# Side-chain edits in a minibinder against an Arcanobacterium SecC motif-containing protein

The target is a SecC motif-containing protein from Arcanobacterium, or possibly one domain of it: MGYMVTQCPCGDGLYKDCCEPLHDGMRVAQTPEELMRSRYSAYALKRDNYVFATWHPRTRPTDVSCTGIEWARLRIIDTKADQVEFEASYLDDGVPGIMRERSVFVQRAGRWFYLDALSIE

The starting design is a helical minibinder of 89 residues: QLSEEEKERLAKRLFRRLKRRLKRNRSFQREFGNEITEEDAEQIIERFIERQLRRRGERSLRGDDPPEFHIFIMRQGRRILRRKRRRRQ

Folding the sequences together gives this model.
Amino acid sequence: MGYMVTQCPCGDGLYKDCCEPLHDGMRVAQTPEELMRSRYSAYALKRDNYVFATWHPRTRPTDVSCTGIEWARLRIIDTKADQVEFEASYLDDGVPGIMRERSVFVQRAGRWFYLDALSIE
Amino acid sequence: QLSEEEKERLAKRLFRRLKRRLKRNRSFQREFGNEITEEDAEQIIERFIERQLRRRGERSLRGDDPPEFHIFIMRQGRRILRRKRRRRQ
């Protein structure tokens, strides 16, 4: 079965070697950065269930919708302990924009979860 | 099911949290900060919360989707700015 996604949306190589194994449940993210990259790719590929499943239950919304936005590029700005700061560019019905977020993650039973955004710029 | 008191408490907490995020959002402040008043910002937050309640019910008061919020405030900021330019022209 062939598919059109060759490069990982997160920019870290081929999808099949980068985020696909995480999206398919074959392995779990080992660091906050890896989880953040995989969640970005999931938003870009409209994998709502992956975004929801990797969100800490205490803070997650009731559902996740990835519609209406085309995520274009991800840039990692800083990684420190349980935090990742990134900048993501996008098109909102053709209107370009940039979102910058510093995210905090928590590890429970060997699995990393997205907890919250400390800042959104 | 949440009681009415619990709903009000959660809504106030979410309002404060989202207002802080809007004020700290560099993209929003860079583009709209000179023209968006405190009252405008509060109205944007209220509209977001009302929208989430319509779409997802009372459970939406427990958390938000940061990308979704970001996109919403940027759209609202553009709408408000367009309206103000028409009134001042």

The site combines the target's strands, including Y90, M99 and the stretch from D116 to E121, with Y43 from a helix and loop residues such as W55 and D63. All structures and effects on binding described here are computed rather than measured. Each mutant is made from, and compared with, the best design so far, called the reference.

## Helices 1 and 2 and the target's C-terminal strand

The predicted effect of S27K is unfavorable for binding. In the binder's helix 2, S27 hydrogen-bonds to the backbone of target I98, whereas the lysine lies against target E121. A long, flexible side chain seems a poor exchange for that bond in this setting, and the starting design remains the reference.

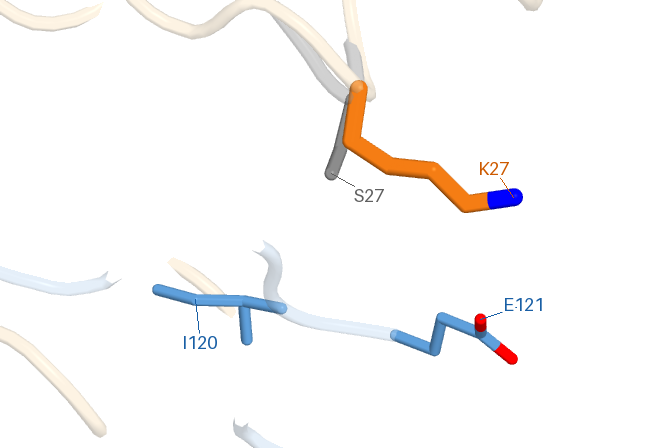
S27K near target I120 and E121, with the old side chain in gray, the new one in orange and target residues in blue. These views use one predicted model apiece and draw its polar contacts as dashes; the text counts only contacts that most of the models share.

When it comes to R26K, predicted binding stays about where it was. The arginine, also in helix 2, sits close to the like charge of target R100, while the lysine has no persistent partner. Any repulsion relieved is apparently minor, and the edit is not kept.

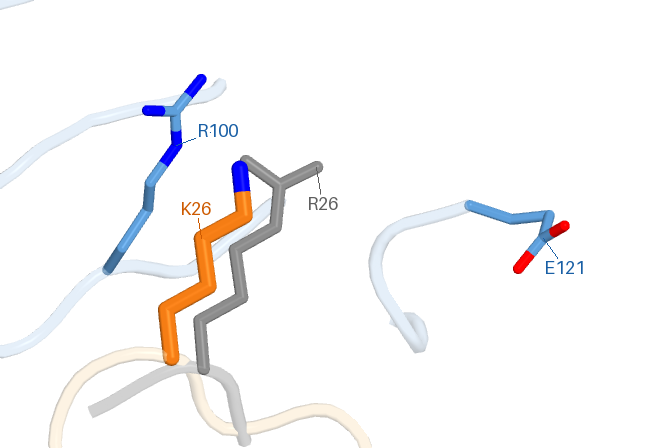
R26K with target R100 and E121.

The N25A mutant loses a great deal of predicted binding strength, and no reliable bound arrangement emerges. Binder N25, in the loop between helices 1 and 2, has no lasting contact with the target, so contacts do not explain the loss. Asparagine often stabilizes turns and helix ends, and it may do so here.

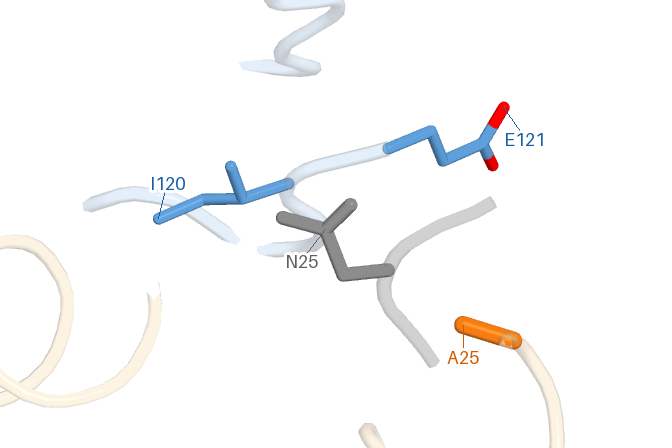
N25A laid onto the reference pose, near target I120 and E121.

With R21F, predicted binding goes up. The arginine in helix 1 forms a salt bridge with target D116, whereas the phenylalanine rests along target A117, L118, S119 and I120, plausibly covering nonpolar surface on that strand. Binder R17 and R26 gain hydrogen bonds to the backbone of target A117 and E121, and binder R55 pairs with target D63, although binder D65 loses its bond to target Y43. This mutant becomes the reference.

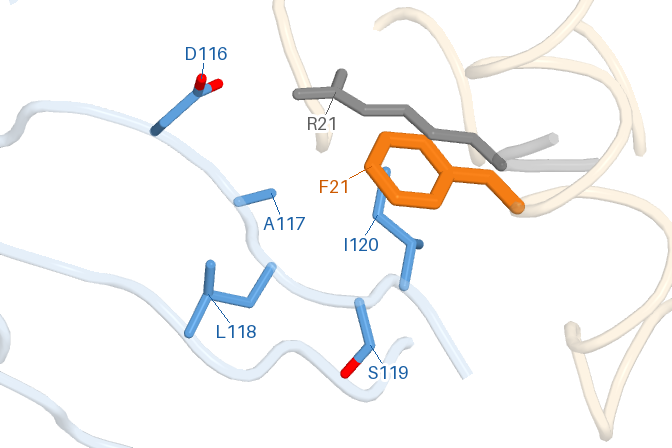
R21F beside target residues D116 to I120.

## Helix 5 and the center of the site

D65I is predicted to be strongly unfavorable for binding. The aspartate, in the loop before helix 5, lies against target W55. The isoleucine instead meets target A117 and I120, with a backbone hydrogen bond to A117, and the binder shifts so that its F21 loses both residues. The new hydrophobic group appears to compete for surface that is already occupied, and it is discarded.

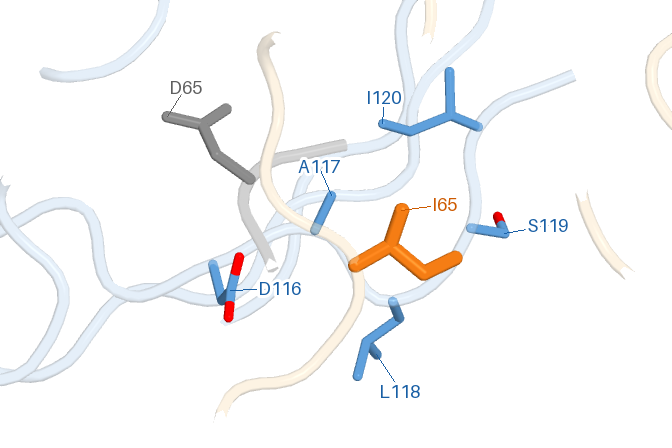
D65I with target residues D116 to I120, the old binder laid onto the new pose.

As for H70F, predicted binding gets much worse. The histidine in helix 5 contacts target Y90 and M99 and hydrogen-bonds to Y90 and the backbone of I98. Phenylalanine can form neither bond and settles against target M99, I120 and E121. The pose shifts, and binder F21 leaves target A117 and L118. The polar ring probably helps to position the helix, and H70 stays.

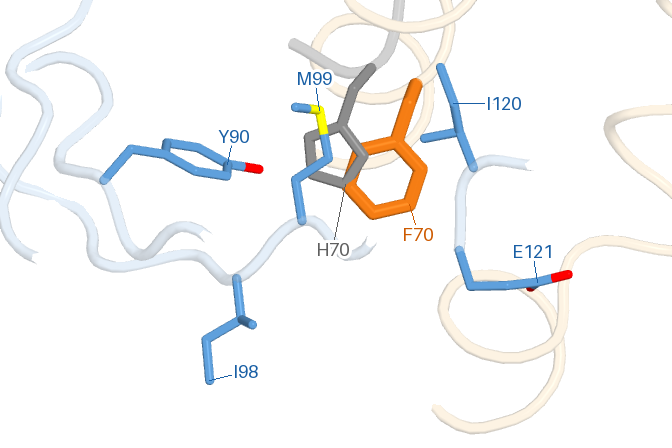
H70F among target Y90, I98, M99, I120 and E121.

The mutant combining S27K and P67K gains predicted strength over the reference. Binder K27 again trades the bond to target I98 for contact with E121. In helix 5, P67 touches target Y43, W71 and M99; the lysine keeps Y43 and M99 and adds a salt bridge to target E101. Binder D65 also regains its bond to target Y43.

Lysine suits such a site because its hydrocarbon stem can cover nonpolar groups while its tip reaches an acid. Since S27K alone scored poorly in the starting design, P67K is the likelier contributor, but it is not tested separately. Both edits join R21F in the reference.

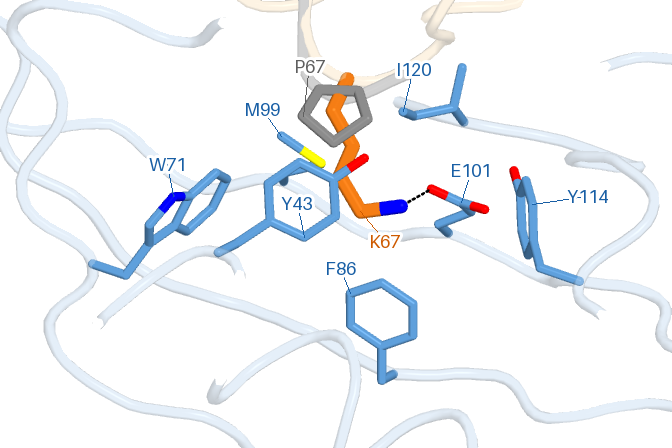
P67K with target Y43, W71, M99 and E101 among its neighbors.

## The strand contacts and the loop before helix 5

With F21R and D64A together, predicted binding stays roughly level. The restored arginine replaces the ring's contacts at target A117 and I120 with a salt bridge to D116, a hydrogen bond to the A117 backbone and its own contact with I120. Binder D64 only grazes target W55, T59 and P61, and the alanine grazes P61. Position 21 thus seems to allow more than one way of engaging the strand, though the two edits could offset each other. Neither is kept.

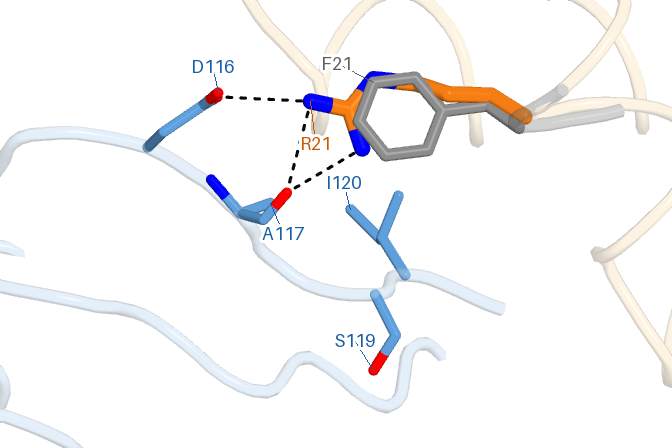
F21R beside target D116, A117, S119 and I120.

On the present reference, H70F is unfavorable for predicted binding. The phenylalanine retains target M99, I120 and E121 but loses Y90 and the hydrogen bond to the I98 backbone. Binder K27 picks up a bond to that backbone, yet binder R17 parts from target D116 and F21 from A117. The disturbance appears to spread to helix 1, and the histidine is retained.

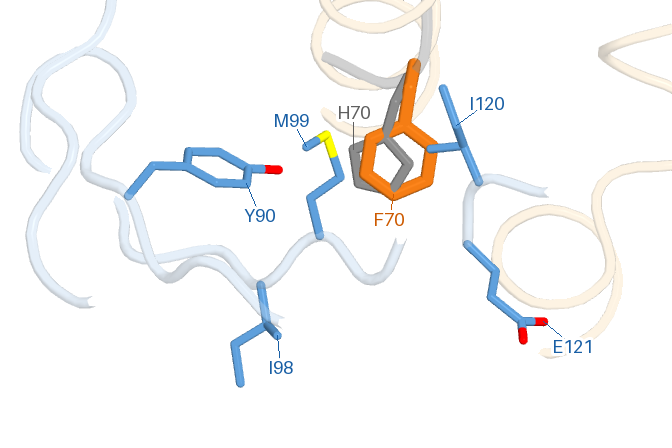
H70F with target Y90, I98, M99, I120 and E121.

When G63H is combined with D64P, predicted binding gets worse. Both original residues in this binder loop merely brush the target. H63 now contacts target R58 and T59 and hydrogen-bonds to the R58 backbone, while P64 skims target P61. Elsewhere, binder F21 loses target A117 and binder P66 loses target I120. Replacing glycine and introducing proline both restrict the backbone, which may strain the loop, but their effects cannot be separated. Both are dropped.

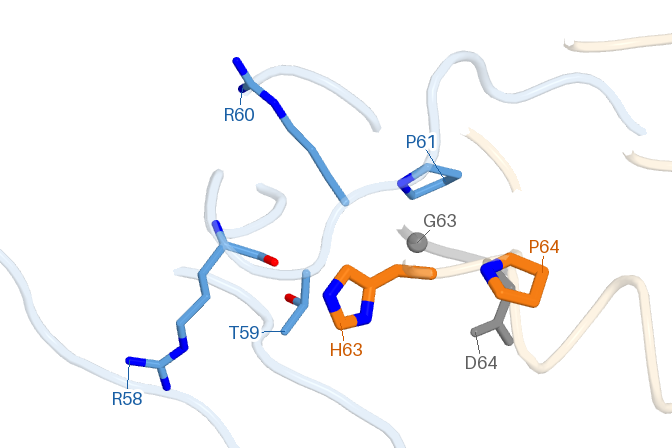
G63H and D64P facing target R58, T59, R60 and P61.

The mutant carrying G63H and H70F loses predicted strength against the reference. Here binder H63 only brushes target P61, and F70 again gives up target Y90 and the I98 backbone. Binder K67 gains a hydrogen bond to target Y114, but helix 1 loses the same contacts as with H70F alone. G63H offers no evident rescue, and the reference stands.

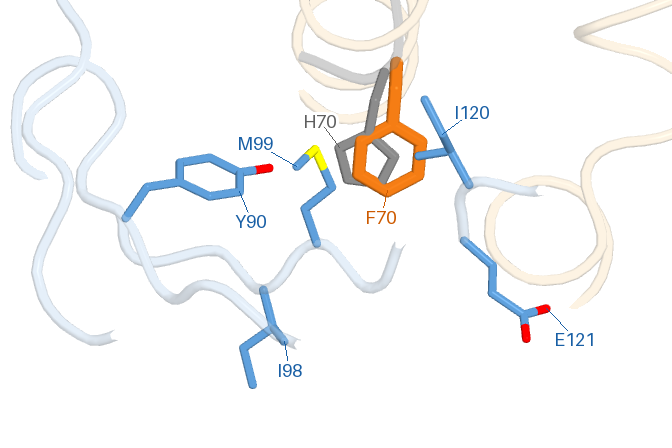
H70F, from the mutant that also carries G63H, with target Y90, I98, M99, I120 and E121.

## Helix 5 and positions around the interface

With P66R, predicted binding falls sharply, and the binder cannot be placed with confidence. Binder P66 nestles against target W55, A117 and I120 at the start of helix 5. Proline is compact, nonpolar and well suited to a helix's first turn, so a long charged replacement may spoil both fit and local shape. It is not kept.

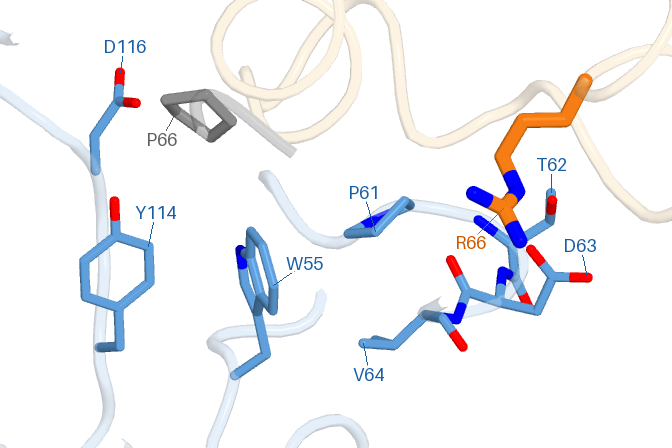
P66R laid onto the reference pose, with target W55, D63, Y114 and D116 among the residues drawn.

The predicted effect of K12R is essentially neutral. Neither side chain at this helix 1 position keeps contact with the target, and the charge is preserved, which plausibly accounts for the indifference. The reference is unchanged.

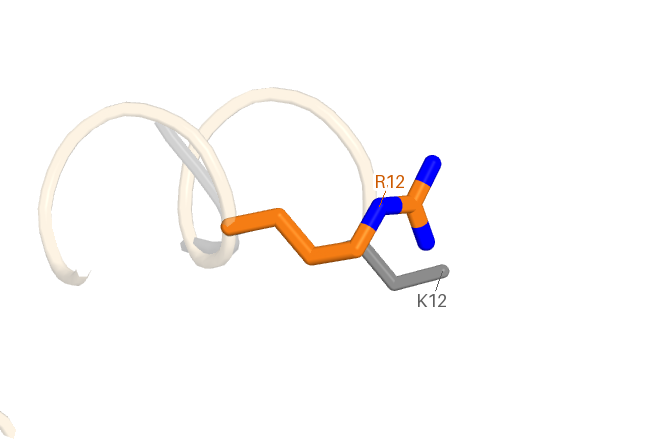
K12R, with no target residue close enough to be drawn.

For I36V together with P66R, predicted binding gets much worse, again without a dependable pose. Binder I36 lies in a loop with no stable target contact, while P66R replaces the proline that meets target W55, A117 and I120. P66R alone has the same outcome, so little can be said of the valine except that it does not compensate. Neither edit is kept.

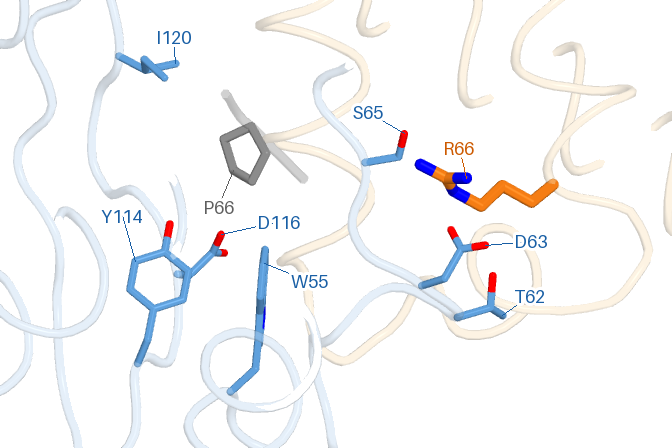
P66R, from the mutant that also carries I36V, laid onto the reference pose near target W55, D116 and I120.

The mutant with D64Y and H70F roughly keeps the predicted strength of the reference. Binder F70 still lacks target Y90 and the bond to I98, and Y64 only skirts target W55 and P61. Binder R59 gains a backbone hydrogen bond to target T62. Comparison with H70F alone suggests that the tyrosine offsets the penalty, although its faint contacts do not explain how. With no net gain, the pair is not carried forward.

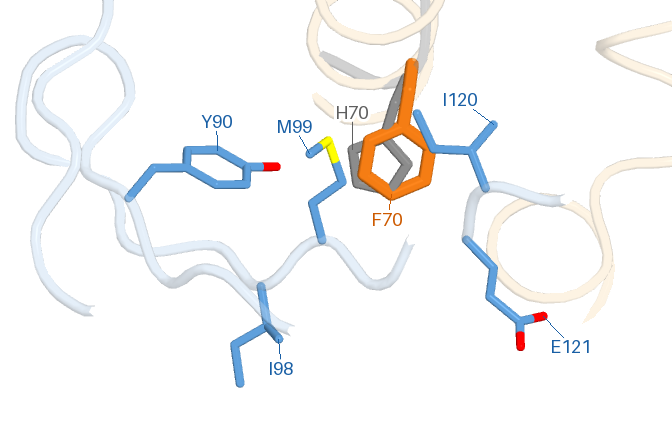
H70F, from the mutant that also carries D64Y, with target Y90, I98, M99, I120 and E121.

With K67D, predicted binding drops steeply. The aspartate still touches target M99 but loses Y43, and it places a negative charge beside target E101, where the lysine makes a salt bridge. Binder R26 also loses its salt bridge to target E121, and binder I71 leaves target M99. Repulsion and shorter reach are the likely causes, and K67 is retained.

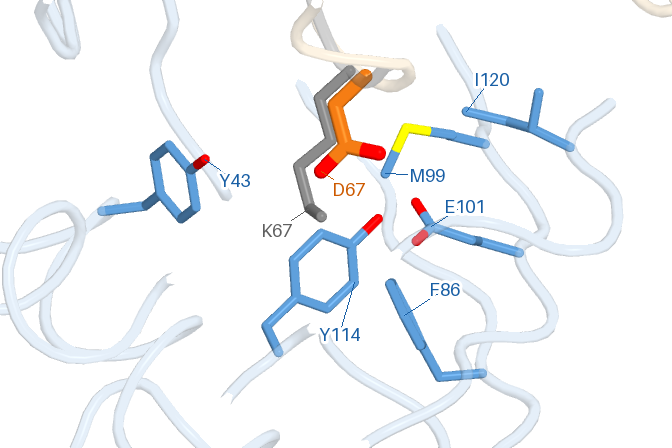
K67D with target Y43, F86, M99, E101, Y114 and I120.

## What the target favors

The best design overall carries R21F, S27K and P67K. Its modelled interface is confident, and it is predicted to bind far better than the starting design.

Its sequence is: QLSEEEKERLAKRLFRRLKRFLKRNRKFQREFGNEITEEDAEQIIERFIERQLRRRGERSLRGDDPKEFHIFIMRQGRRILRRKRRRRQ

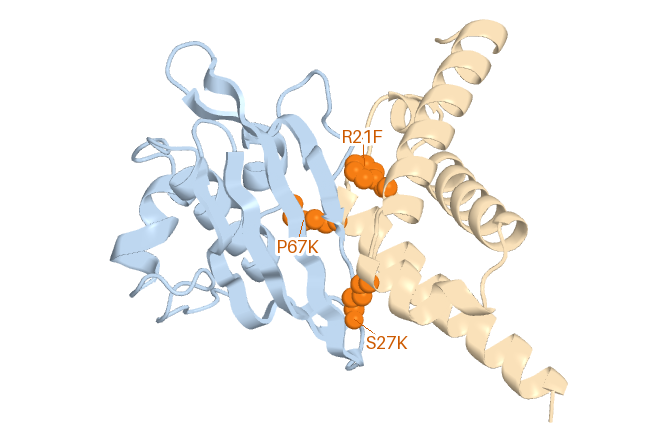
The whole final complex, with the target in pale blue, the binder in pale orange and the side chains that differ from the start as orange spheres.

The predictions favor a binder anchored by the start of helix 5. Binder position 65 prefers aspartate to isoleucine beside target W55 and Y43, and position 66 prefers compact proline against target W55, A117 and I120. Position 67 does best with a long positive side chain that crosses target Y43 and M99 to reach E101. At position 70, histidine supplies both ring contact with target Y90 and a hydrogen bond to the I98 backbone.

Binder position 21 favors a large side chain covering the target's C-terminal strand, with phenylalanine preferred and arginine comparable in one double mutant. Binder N25 is worth preserving, and K27 is supported only alongside K67. In the model, binder I71 adds hydrophobic contact, while R17, R56, R75 and R78 pair with target D116, D63 and D92, though none of these five binder residues is varied.

The predictions argue against an acid facing target E101, arginine at binder position 66, isoleucine at 65, alanine at 25, phenylalanine alone at 70, and the paired histidine and proline at 63 and 64. They also suggest that new contacts are of little value when they displace those already holding the target's strands.